# A nanobody against a TonB C-terminal domain

The surface covered by this nanobody was a stretch of β-strands bordered by helices and loops, where hydrophobic side chains lay among charged ones. It belonged to our target, a TonB C-terminal domain-containing protein from Burkholderiales.

Target sequence: MSLACGFALLLAGCGSTPAPSPAPAPAPVSRPAPAPAPATAAPAPAPGGFVKLTAPGPVRNWNEVRLQAARRMVASNPNGTYMSRPPDILLAIPVLEVELNSDGSVRRIDVLRYPGQAPETTQIAIDAIKRAAPFGDVSKLPKPWKFVETFLFDDDKRFKPRTLDP

Starting nanobody (VHH, 121 residues): QVQLVESGGGLVQPGGSLRLSCAASGFTFSEYAMNWVRQPPGKGLEWVSDIFRSGRIKTYVDSVEGRFTIIRDNDKKMVYLQMTSLKTEDTAVYYCAKDFPAFYHGDGFHEGQGTQVTVSS

Nothing here was measured: the structures and outcomes were all computational predictions. Residues were numbered sequentially along each chain, not by an antibody scheme. Each mutant was made from, and compared with, the best design so far, which I'll call the reference.

## The strands flanking CDR2

Let's begin at the base of the binder's CDR2, where proline in place of Asp50 ranked about level with the reference and was not kept. The aspartate had formed a salt bridge with target Arg162. The proline rested against target Arg113 in a different binding pose, so the tie did not show that the original pose could spare the bridge.

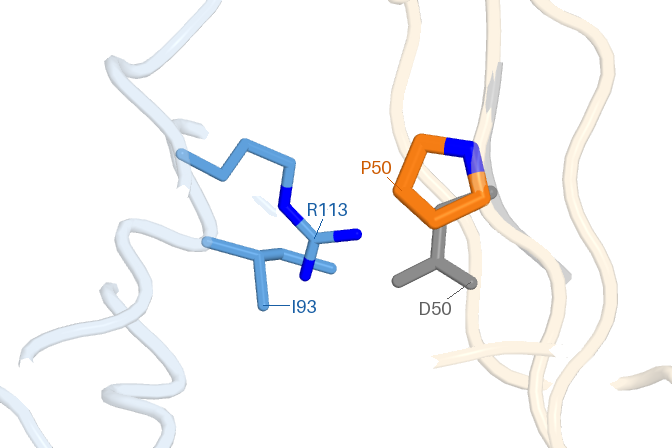
Proline (orange) in place of Asp50 (gray), with target Ile93 and Arg113 (blue) and the old binder laid onto the new pose. Here and below, any dashes link polar atoms that lie close in one sampled model; the text goes by what most predictions agree on, which may be fewer bonds.

On the strand after CDR2, lysine in place of Thr59 brought a large predicted loss. The threonine had nestled against target Ile93 and Arg113, whereas the mutant could not be placed reliably. A long, positive side chain probably fitted poorly beside that arginine.

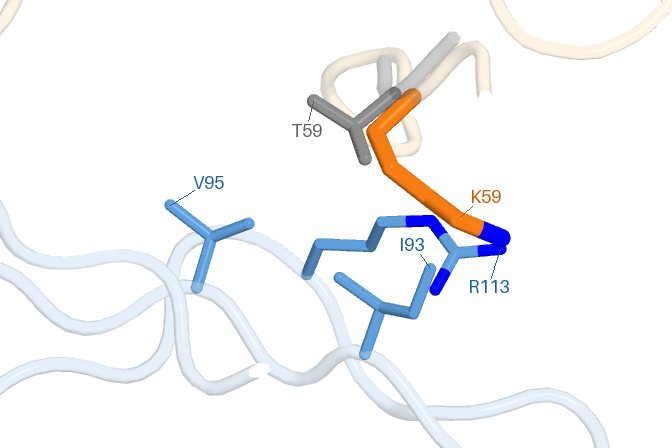
Lysine in place of Thr59, with target Ile93, Val95 and Arg113.

## CDR3 and the base of CDR2

In the binder's CDR3, glutamine in place of Ala102 was predicted to be tolerated, and the reference stood. Alanine had only grazed target Arg66; glutamine brushed both Asn63 and Arg66 without engaging either firmly.

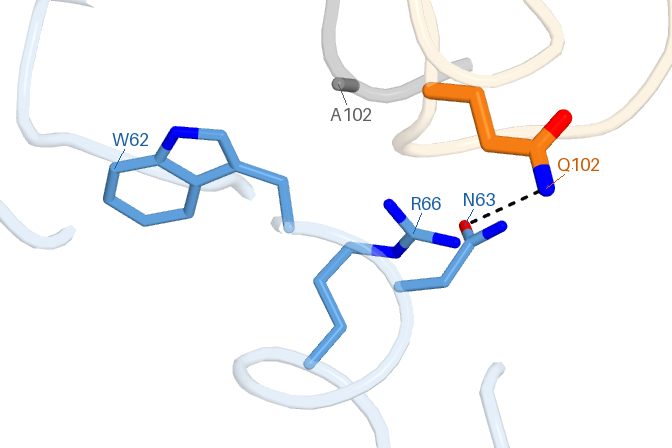
Glutamine in place of Ala102, with target Trp62, Asn63 and Arg66.

Next door, aspartate in place of Phe103 ranked worse. The ring had lain against target Val148, and without it no dependable pose emerged. A small, charged group was presumably a poor partner for a hydrophobic valine.

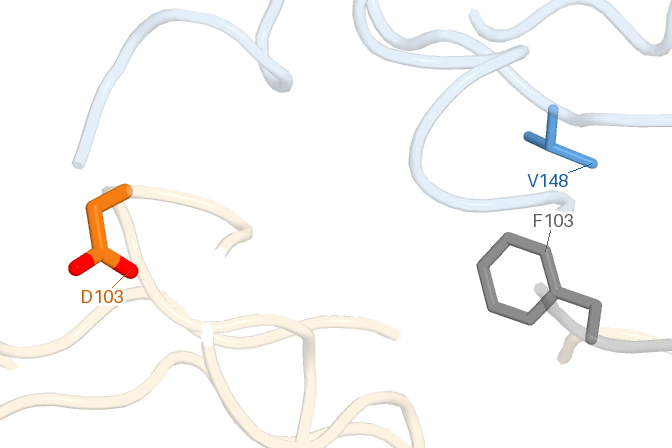
Aspartate in place of Phe103, laid onto the earlier pose beside target Val148.

Tyrosine in place of Ala102 left the ranking essentially unchanged. It packed against target Arg66, which alanine had scarcely reached. As with glutamine, extra contact here earned no clear advantage, so alanine stayed.

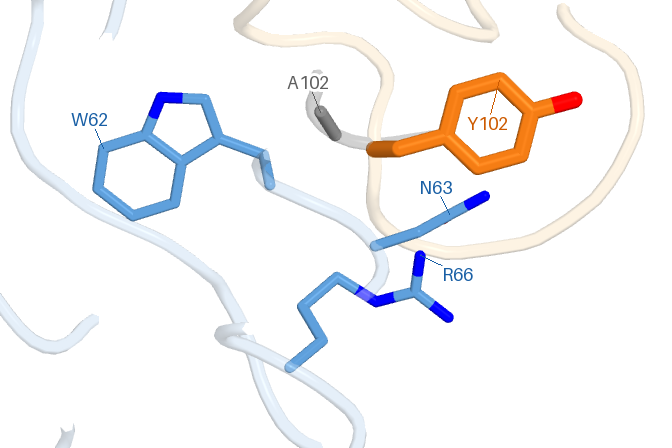
Tyrosine in place of Ala102, with target Trp62, Asn63 and Arg66.

Back at the base of CDR2, phenylalanine in place of Asp50 was predicted to be damaging. The salt bridge to target Arg162 disappeared, and the ring met target Ile93 and Arg113 in another pose. That packing apparently could not repay what had been lost.

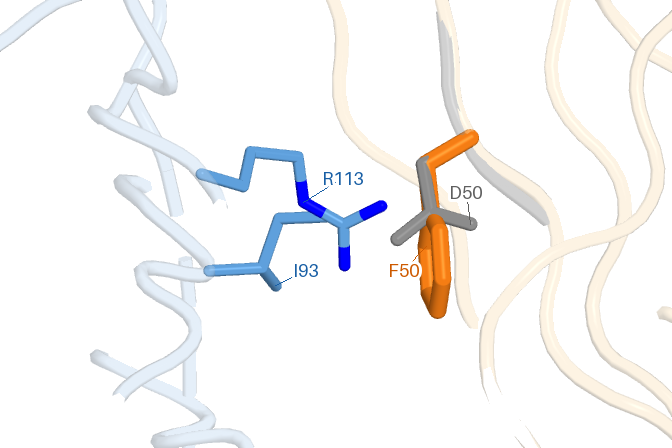
Phenylalanine in place of Asp50, with target Ile93 and Arg113 and the old binder overlaid on the new pose.

In CDR3, tyrosine in place of Phe103 ranked much like the reference and was not adopted. Contact with target Val148 became marginal, and the backbone of binder Phe100 lost its hydrogen bond to target Arg66. Set beside the aspartate result, this suggested that an aromatic ring mattered more than its exact fit.

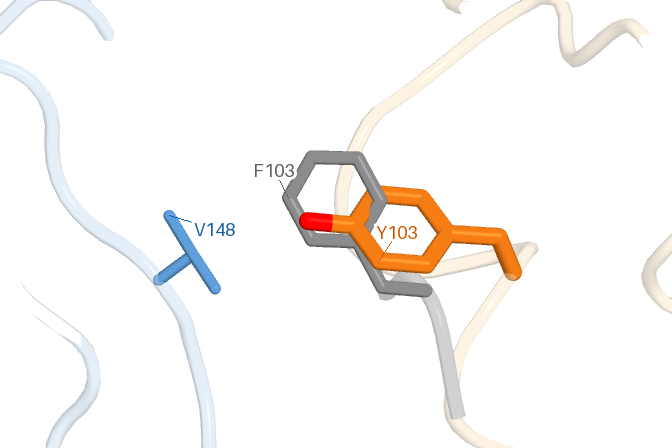
Tyrosine in place of Phe103, with target Val148.

Further along the loop, leucine in place of Gly106 gave a predicted gain, and this mutant became the reference. Neither residue touched the target consistently, but the neighboring binder His105 acquired a hydrogen bond to target Trp62. Replacing a flexible glycine may have steadied the loop and helped position the histidine.

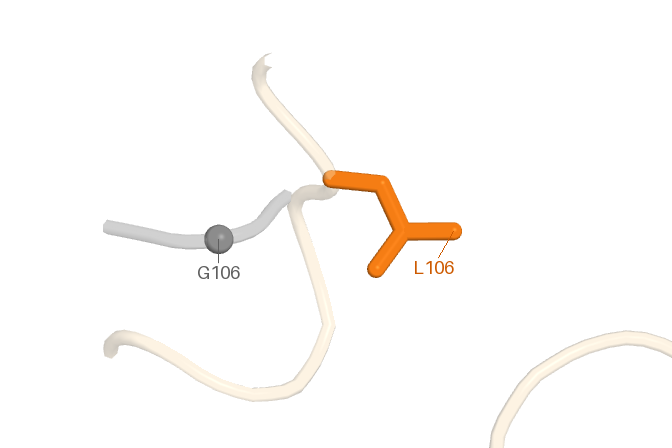
Leucine in place of Gly106, with no target residue close enough to draw.

## CDR2 and the target's C-terminal end

Within CDR2, histidine in place of Phe52 was predicted to be neutral and was not carried forward. Phenylalanine had packed against target Leu152 and Arg162. Histidine kept the arginine contact and exchanged the leucine for a hydrogen bond to target Asp165, seemingly an even trade.

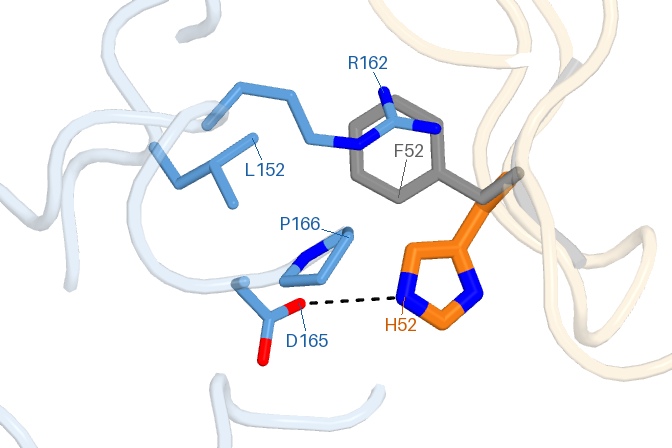
Histidine in place of Phe52, with target Leu152, Arg162, Asp165 and Pro166.

One residue on, methionine in place of Arg53 ranked far worse. Arginine had donated a hydrogen bond to the backbone of Pro166, the target's last residue. Methionine, whose side chain lacks a donor, found no lasting partner, and the pose changed. The arginine may therefore have helped orient the binder.

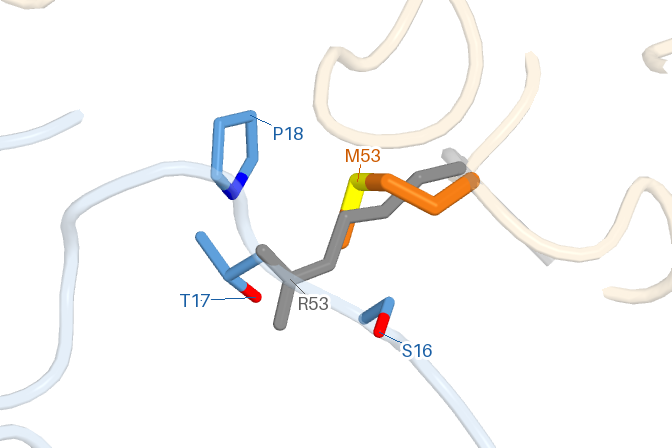
Methionine in place of Arg53, with target Ser16, Thr17 and Pro18 and the old binder overlaid on the new pose.

Arginine in place of Asp50 was predicted to be severely damaging. Where the aspartate had paired with target Arg162, the binder now offered a like charge. Repulsion and added bulk plausibly explained why no convincing complex was modelled.

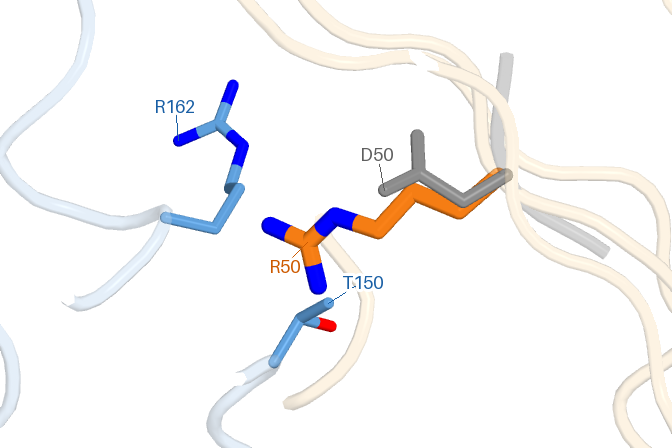
Arginine in place of Asp50, with target Thr150 and Arg162.

With tyrosine in place of Arg53, the predicted loss was large. The reference had a hydrogen bond to the backbone of target Pro166; the mutant's whole placement was uncertain. Tyrosine can donate such a bond too, so arginine's charge or flexible reach probably mattered as well.

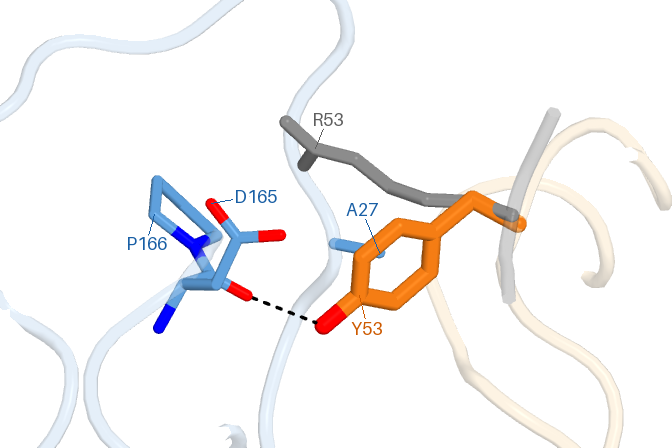
Tyrosine in place of Arg53, with target Ala27, Asp165 and Pro166.

The mutant with tyrosine in place of Asp50 ranked much worse. It gave up the salt bridge to target Arg162 and settled into no reliable pose. Like phenylalanine, this bulky, neutral ring seemed a poor substitute for a small acid.

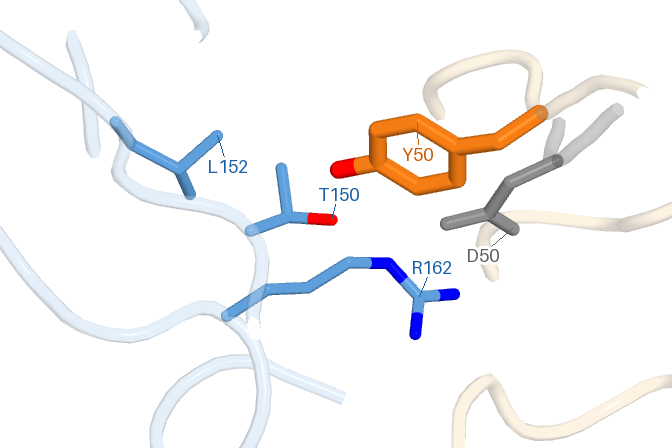
Tyrosine in place of Asp50, with target Thr150, Leu152 and Arg162.

Leucine in place of Phe52 produced a steep predicted loss. It still touched target Arg162, but the packing against Leu152 was gone and the pose shifted. Histidine had lost that same contact without penalty, perhaps because it offered a flat ring and a compensating hydrogen bond, neither of which leucine could supply.

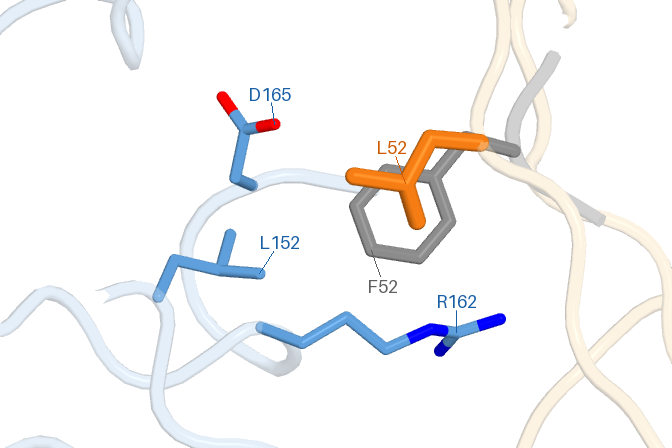
Leucine in place of Phe52, with target Leu152, Arg162 and Asp165.

## The rim of the interface

At the far end of CDR2, lysine in place of Arg56 ranked better and joined Leu106 in the reference. Arginine had packed against target Asp88 and formed a salt bridge with it, but had also sat near the positive target Arg85. Lysine only skimmed Asp88. Easing the repulsion may have outweighed losing the bridge.

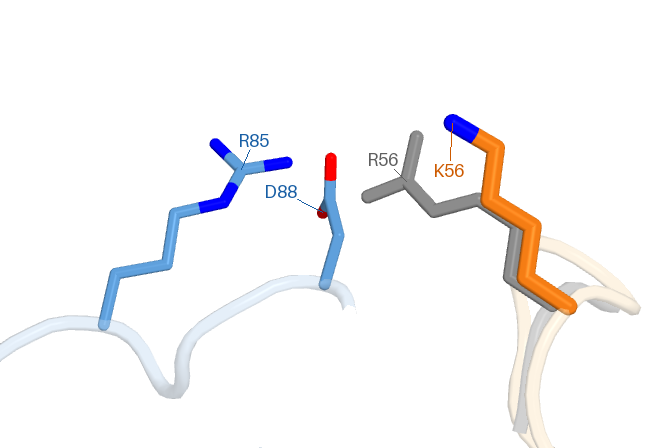
Lysine in place of Arg56, with target Arg85 and Asp88.

Late in CDR3, aspartate in place of Phe109 was predicted to be advantageous, and the mutation was kept. Neither side chain had a persistent target contact, and binder Arg53 actually lost its packing against target Pro166. The contacts did not explain this gain.

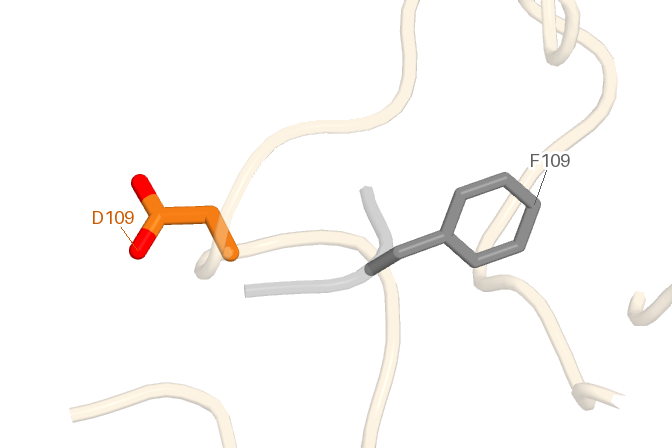
Aspartate in place of Phe109, with the old binder overlaid on the new pose and no target residue near enough to draw.

## The base of CDR2

Glutamate in place of Asp50 was predicted to be tolerated, leaving the reference as it was. Both acids formed the salt bridge with target Arg162, so the site apparently had room for an extra methylene when the charge was preserved.

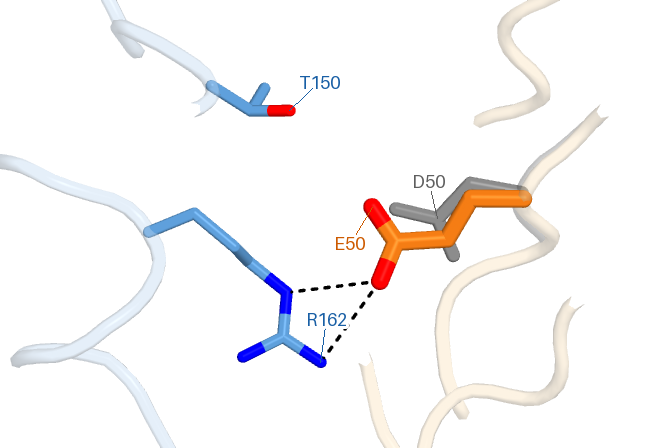
Glutamate in place of Asp50, with target Thr150 and Arg162.

## The interface as a whole

The best design carried lysine in place of Arg56, leucine in place of Gly106 and aspartate in place of Phe109. It ranked far better than the start, and its interface was predicted with confidence.

Final sequence: QVQLVESGGGLVQPGGSLRLSCAASGFTFSEYAMNWVRQPPGKGLEWVSDIFRSGKIKTYVDSVEGRFTIIRDNDKKMVYLQMTSLKTEDTAVYYCAKDFPAFYHLDGDHEGQGTQVTVSS

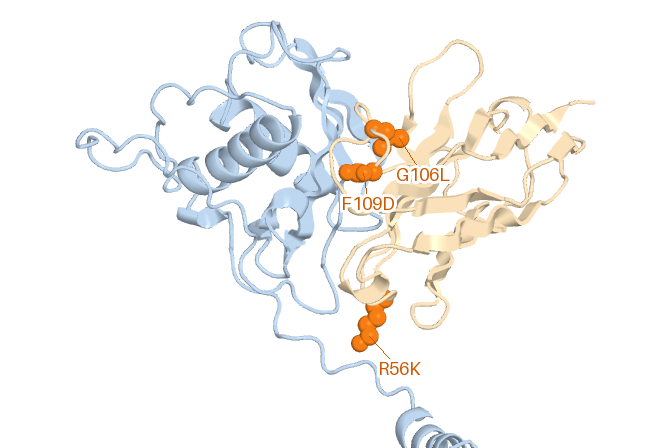
The final complex, with the target pale blue, the binder pale orange and the side chains that differ from the start as orange spheres.

So what did this target want? Around CDR2, the predictions favored an acid at binder position 50 facing target Arg162, phenylalanine or histidine at 52 against that same arginine, and arginine at 53 reaching target Pro166. They also preferred threonine to lysine at 59, beside target Ile93 and Arg113, and an aromatic ring at 103, near target Val148. Position 102 accepted small, polar and aromatic side chains alike.

Other modelled contacts were never tested by mutation. Binder Trp47, Val61 and Asp62 gathered around target Leu112, while binder Ile57 met target Leu90. In CDR3, Phe100 and Tyr104 covered target Val148, Tyr104 hydrogen-bonded to target Glu97, and His105 lay against target Trp62.

The predicted gains came from side chains with little or no target contact: lysine at 56, leucine at 106 and aspartate at 109. The predictions favored keeping these around an intact core, and avoiding a positive charge at 50 or 59, an aromatic ring at 50, leucine at 52, methionine or tyrosine at 53, and aspartate at 103.